Client: The target is a Mor transcription activator domain-containing protein from Roseospira navarrensis, with this sequence: MFLDDLPSIAERRRLGIYVSDVENCVAERFGEAVARQLIRACGGQTILLPRQARPKHKVAVAVGLPVLAALIEHYGAPQSIYIPVPSRWRYDVRLRRAIMANPGATNADIGSVAGCSERAVRRCRASMRAAGLNPPAAASCSVAKRNQETTSWPT

The starting design is a 65-residue minibinder: SLEGLSDDALYKKMIETLVDYAENEEFKKLEEAIDEFFEIYKKKGLSVDVVENMKDQLYDEYVNQ

Modelled complex:
Amino acid sequence: MFLDDLPSIAERRRLGIYVSDVENCVAERFGEAVARQLIRACGGQTILLPRQARPKHKVAVAVGLPVLAALIEHYGAPQSIYIPVPSRWRYDVRLRRAIMANPGATNADIGSVAGCSERAVRRCRASMRAAGLNPPAAASCSVAKRNQETTSWPT
Amino acid sequence: SLEGLSDDALYKKMIETLVDYAENEEFKKLEEAIDEFFEIYKKKGLSVDVVENMKDQLYDEYVNQ
């Protein structure tokens, strides 16, 4: 299902991928599986937090009364909160994993592996650096330079 | 007055008022307050969908059992 391959919060933090406050809050107290189930059941919805947690509440039905109570404590009540759904994360994770796993590769090589342009790789490295991450530097020597020896097929 | 509140303050006041009536099972007052907030939102030129969505959530949770 759409969240089955979502990386752990720890990995997303290492890659600089956004993790919502709602997901962090619930995962910290109840584990990541409970946080994912909340997103599956209520993601993309605005949820009304009442002053009193009730078993019939949508959140309580989906993931239990203690989770609803924890959200009320964390955000305050009465209040409406939005439950964010991770989006485009498969692409972002694939690209950032490829950057981190391939020291010494050119941006073009990483783009080929990740299924994106060299420009997208450069932008992603810059974004990671701006966020205080230390992605490996791009190689200055392109694979195209090495591939010159292989593009003239041996006779 | 409620009409003098900023949009954010009006929304917060609406939630507080409506949820308090619903939790205390004051459903006649809840219905009357919802009607009042519909009028206020209309007068201010704000989307009444905000009030309609809140009404639907509260009725589903507290009234339509």

What does the site look like?

Consultant: The target offers a nonpolar patch around Leu48, Pro50 and Pro78, with exposed strand backbone at Thr46 and a largely basic loop carrying Arg51, Arg54, Lys56 and His57. The binder meets it with helices 1 and 3. Every structure and outcome here comes from a computational model, so each is plausible but untested by experiment. Each mutant is compared with the parent sequence, meaning the best design up to that point.

Client: In binder helix 1, Glu23 lies against target Pro50 and Arg51 and hydrogen-bonds to the backbone of Arg51 and Gln52. What does E23R do?

Consultant: It ranks lower, and the model cannot place the mutant on the target reliably. A likely reason is repulsion between the new arginine and target Arg51.

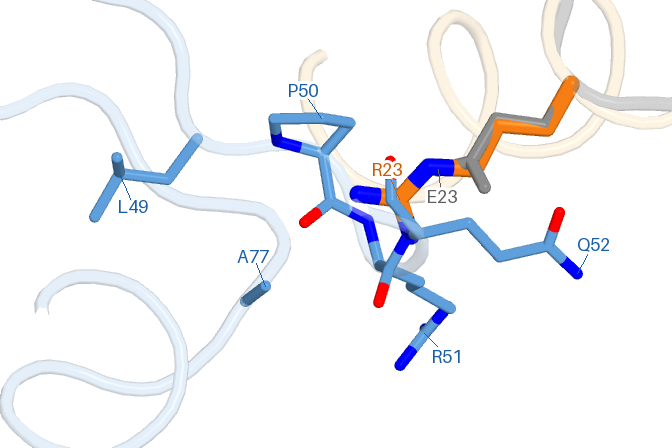
E23R overlaid on the parent's pose near target Pro50, Arg51 and Gln52, with the old side chain gray, the new one orange and target residues blue. Only one of the repeated predictions is pictured each time, with dashes for its possible hydrogen bonds; a bond that most other predictions lack is treated as absent in the text.

Client: Binder Leu58, in helix 3, rests on target Leu48. How does L58R fare?

Consultant: It is computed to be unfavorable, with no dependable bound arrangement. Two leucines make a natural hydrophobic pair, and burying a charge in that spot is probably costly.

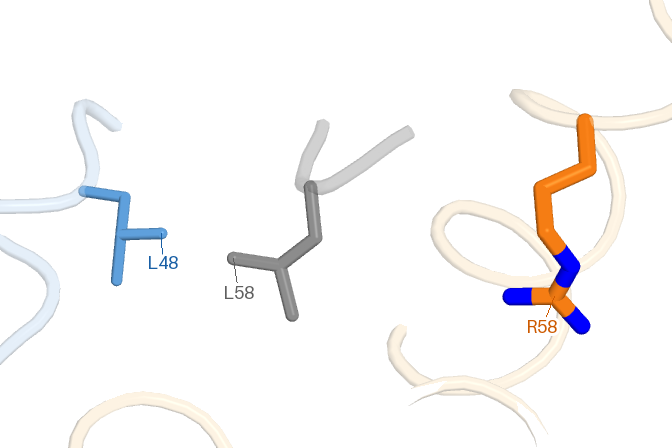
L58R superimposed on the parent's pose, beside target Leu48.

Client: Binder Glu16, in helix 1, touches target Pro78. What about E16Q?

Consultant: The ranking is essentially unchanged, so the mutation is not kept. Gln16 still touches the proline, while target Leu48 gains contact with binder Gln57 and loses it with binder Val19. The negative charge at position 16 seems to matter little.

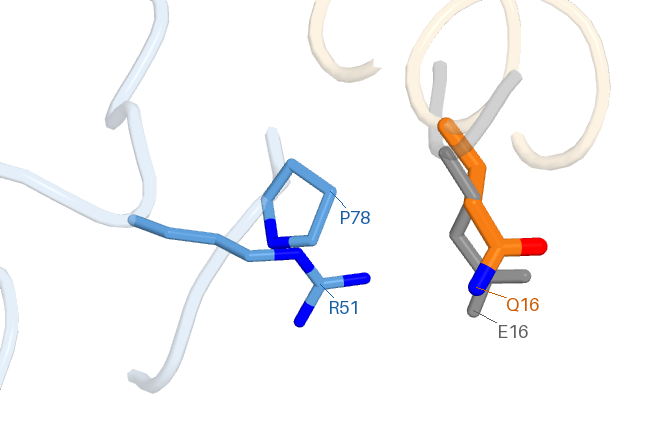
E16Q with target Arg51 and Pro78.

Client: Binder Tyr62, in helix 3, leans on target Arg54. What happens with Y62S?

Consultant: It underperforms in silico, and its placement becomes uncertain. An aromatic ring gives an arginine a broad face to lie against, which serine's small side chain presumably cannot replace.

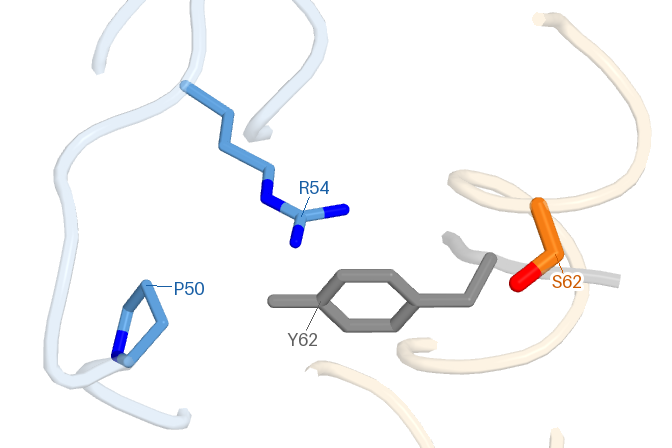
Y62S with target Pro50 and Arg54.

Client: E23S returns to the binder glutamate that meets target Pro50, Arg51 and Gln52. How does it compare?

Consultant: It ranks about level, and Glu23 stays. Ser23 gives up the old contacts and makes a backbone hydrogen bond to target Arg54, while binder Gln57 gains packing and a hydrogen bond to the backbone at target Leu48. Those gains may offset the losses.

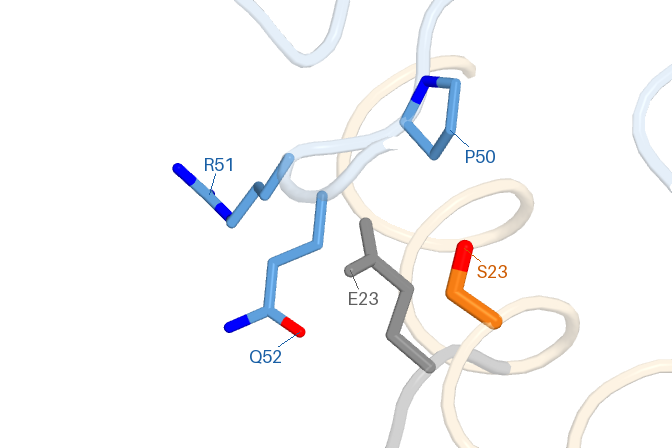
E23S with target Pro50, Arg51 and Gln52.

Client: And E16Y, replacing the binder glutamate that touches target Pro78?

Consultant: It ranks far higher and becomes the parent sequence. Tyr16 sits against the same proline. Elsewhere, binder Tyr11 gains packing against target Ser80, binder Glu23 forms a salt bridge with target Arg51, and binder Asn53 hydrogen-bonds to the backbone of target Thr46. Binder Val19 loses touch with target Leu48.

Aromatic rings stack well on proline, and since glutamine makes no difference here, the ring is a likelier cause than the removal of charge. The more distant gains suggest that the whole binder also settles a little differently.

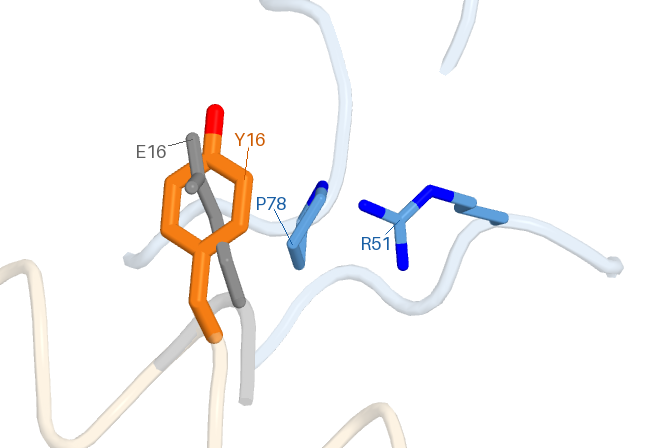
E16Y with target Arg51 and Pro78.

Client: Next door in the binder, Ile15 contacts target Pro78 and Gln79. What does I15T do?

Consultant: It is inferior by the score, so Ile15 remains. Thr15 keeps target Gln79 but loses Pro78, and the salt bridge from binder Glu23 to target Arg51 disappears. Threonine is smaller and more polar, and probably cannot cover the proline as isoleucine does.

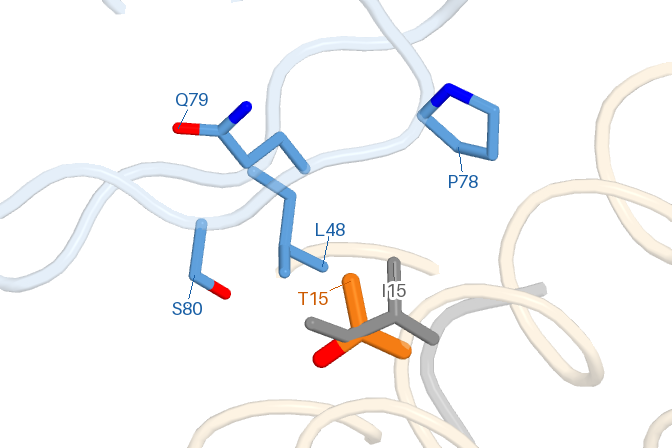
I15T with target Leu48, Pro78, Gln79 and Ser80.

Client: Binder Glu61, in helix 3, now lies against target Lys56 and His57. How does E61M fare?

Consultant: It outperforms the parent sequence in silico and is carried forward with E16Y. Met61 contacts target Leu48, Pro50, Arg54 and His57, and makes a backbone hydrogen bond to Arg54. Binder Val19 shifts from target Pro50 back to Leu48, while binder Glu23 lets go of target Pro50 and the Gln52 backbone.

A glutamate might look well suited to a basic loop, but the flexible, nonpolar methionine appears to gain more by reaching the hydrophobic surface beside those charges.

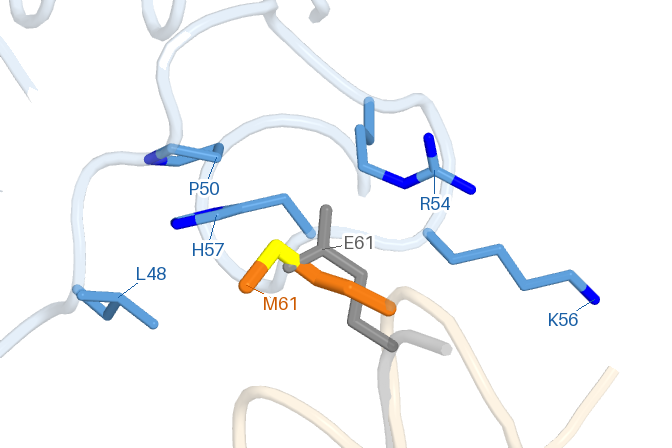
E61M with target Leu48, Pro50, Arg54, Lys56 and His57.

Client: Binder Lys42, in helix 2, has no consistent contact with the target. What about K42R?

Consultant: It is computed to be neutral and is not adopted. Arg42 finds no lasting partner either, so this swap of like charges probably leaves the interface alone.

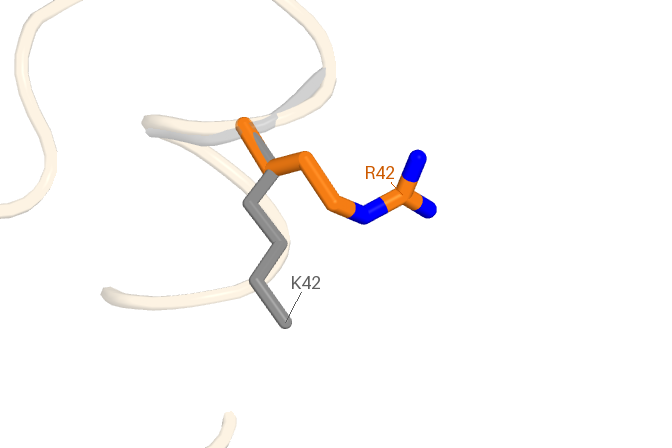
K42R, with no target residue near enough to be shown.

Client: Binder Asp60, in helix 3, only grazes target Lys56. What happens with D60F?

Consultant: It is superior by the score and joins E16Y/E61M in the parent sequence. Phe60 lies against target Lys56, His57 and Val61, and binder Asn64 gains a backbone hydrogen bond to target Lys56. Much of a lysine side chain is hydrocarbon, so together with the histidine and valine it plausibly forms a surface that suits a ring better than a short carboxylate.

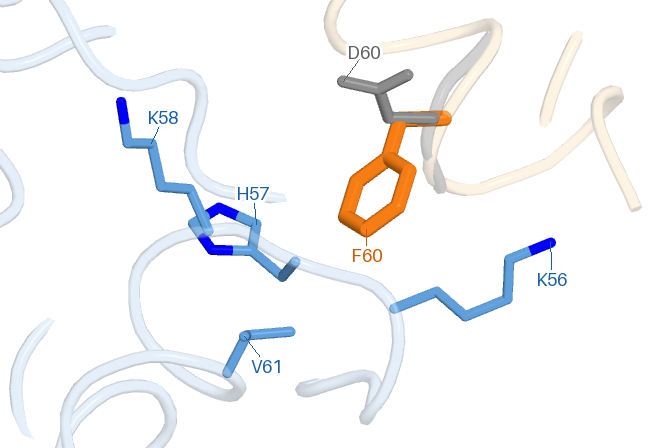
D60F with target Lys56, His57, Lys58 and Val61.

Client: Binder Tyr62 still leans on target Arg54. How does Y62A compare?

Consultant: It ranks far lower, and the model finds no convincing way to seat it. As with serine, the likely cost is the loss of a large side chain against the arginine.

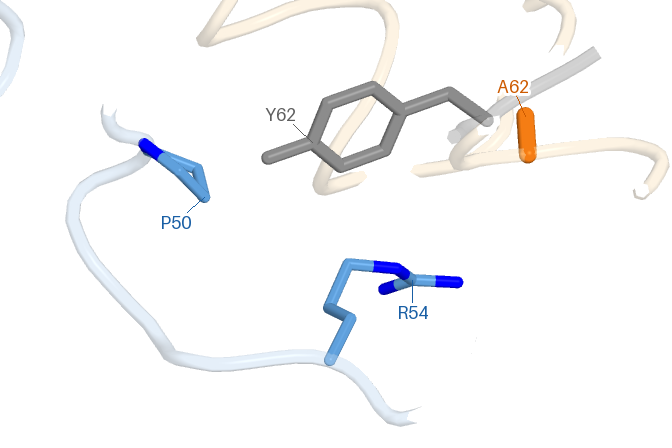
Y62A with target Pro50 and Arg54.

Client: And Y62Q, at that same contact with target Arg54?

Consultant: It is computed to be strongly unfavorable. Gln62 holds no persistent contact, and binder Phe60 comes away from target Lys56, His57 and Val61, although binder Asn64 now rests against that lysine. A longer polar side chain evidently does not replace the ring, which may help hold this end of helix 3 against the target.

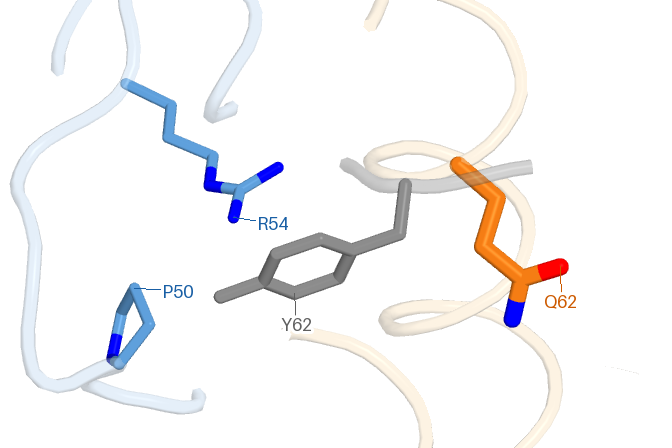
Y62Q with target Pro50 and Arg54.

Client: Binder Glu23 now lies along target Arg51, with a salt bridge to its side chain and a hydrogen bond to its backbone. What does E23K do?

Consultant: It underperforms by a wide margin in silico, leaving no trustworthy picture of the complex. Lysine and arginine both fare poorly here, which supports the idea that a positive charge conflicts with target Arg51.

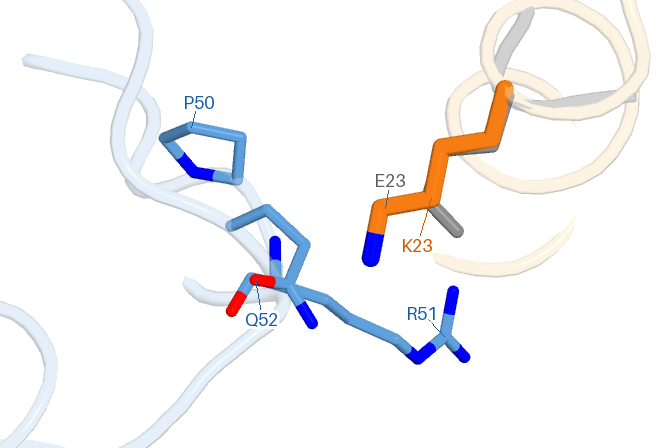
E23K overlaid on the parent's pose, with target Pro50, Arg51 and Gln52.

Client: Binder Phe60 covers target Lys56, His57 and Val61. What about F60Y?

Consultant: The two rank about equally, so Phe60 stays. Tyr60 keeps target Lys56 and His57 and makes a backbone hydrogen bond to the lysine, but no longer touches Val61. The shared aromatic ring seems to be what counts, with no net benefit from the hydroxyl.

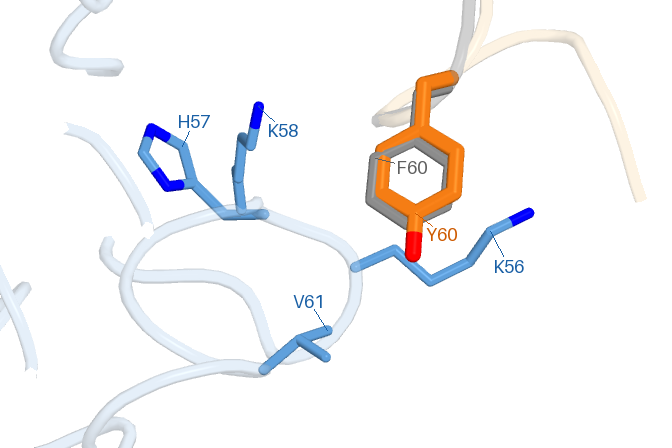
F60Y with target Lys56, His57, Lys58 and Val61.

Client: Gln65, in the loop at the binder's C-terminus, just brushes target Lys56. How does Q65Y fare?

Consultant: It makes no appreciable difference to the ranking and is not kept. Tyr65 has the same glancing contact. An aromatic ring probably helps only where the backbone holds it against a suitable surface.

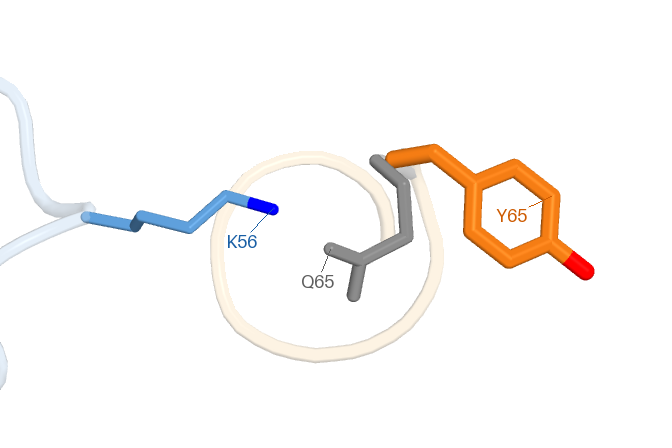
Q65Y with target Lys56.

Client: Binder Met61 sits among target Leu48, Pro50, Arg54 and His57, with a backbone hydrogen bond to Arg54. What happens with M61Y?

Consultant: It is greatly inferior by the score. Tyr61 retains only target His57. Binder Phe60 also loses target His57 and Val61, and binder Asn64 loses its hydrogen bond to target Lys56. The bulky, rigid ring probably cannot fit where methionine bends in, and so displaces its neighbors.

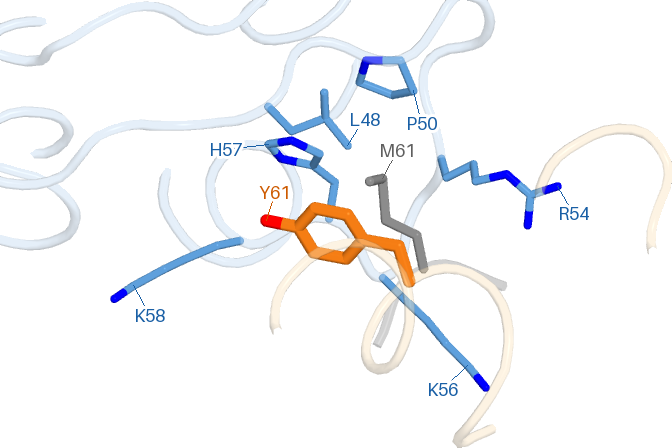
M61Y with target Leu48, Pro50, Arg54, Lys56 and His57.

Client: E23Q changes the binder glutamate that pairs with target Arg51 and hydrogen-bonds to its backbone. How does it compare?

Consultant: It ranks on a par with the parent sequence, which stays as it is. Gln23 makes only faint contact with the arginine, so the salt bridge appears dispensable. With serine also tolerated earlier, avoiding a positive charge here seems more important than supplying a negative one.

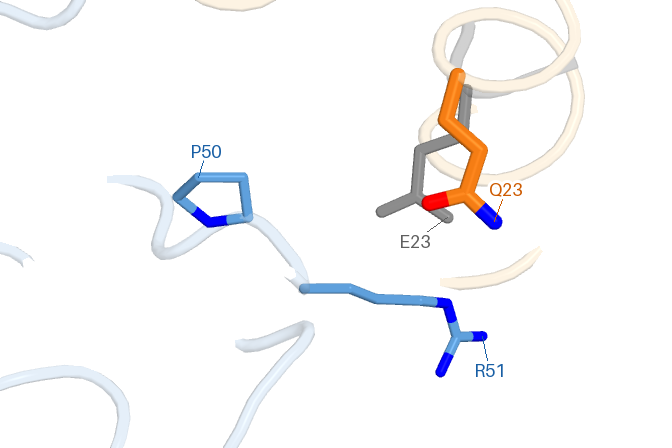
E23Q with target Pro50 and Arg51.

Client: Which design comes out best overall?

Consultant: The E16Y/D60F/E61M mutant, which ranks far higher than the starting design and has a confidently predicted interface. Its sequence is: SLEGLSDDALYKKMIYTLVDYAENEEFKKLEEAIDEFFEIYKKKGLSVDVVENMKDQLYFMYVNQ

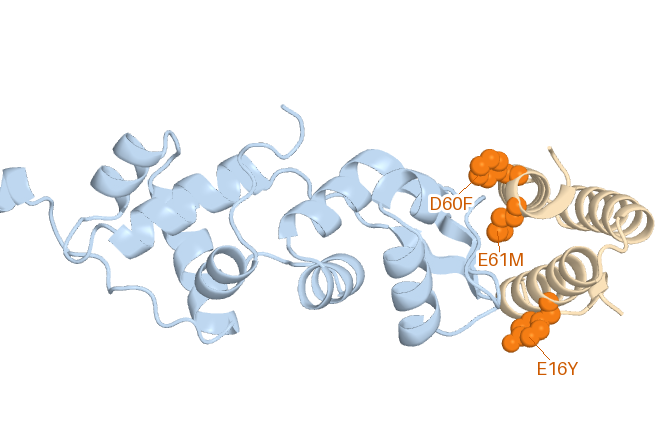
The whole final complex, with the target pale blue, the binder pale orange and the side chains of E16Y/D60F/E61M as orange spheres.

Client: So what does this target want from a binder?

Consultant: The predictions favor well-fitted nonpolar and aromatic side chains, even beside the basic loop. On binder helix 1, that means tyrosine at 16 and a hydrophobic residue such as isoleucine at 15, both against target Pro78. On helix 3, they favor leucine at 58 against target Leu48, phenylalanine or tyrosine at 60 against target Lys56 and His57, a flexible methionine at 61 reaching target Leu48 and Pro50, and tyrosine at 62 against target Arg54.

In the modelled complex, binder Val19 and Met54 add to the packing around target Leu48. Polar links run from binder Tyr11 to target Ser80, from binder Asp20 to target Arg51, from binder Asn53 and Gln57 to the target's strand backbone, and from binder Asn64 to target Lys56. None of the mutants changes those positions, so their individual importance is unknown.

The predictions argue against a positive charge at binder position 23 or 58, a smaller polar residue at 15, a bulky ring at 61 and loss of the ring at 62. They leave room for a neutral polar residue at 23, and show no gain from arginine at 42 or tyrosine at 65, where the binder has little or no contact with the target.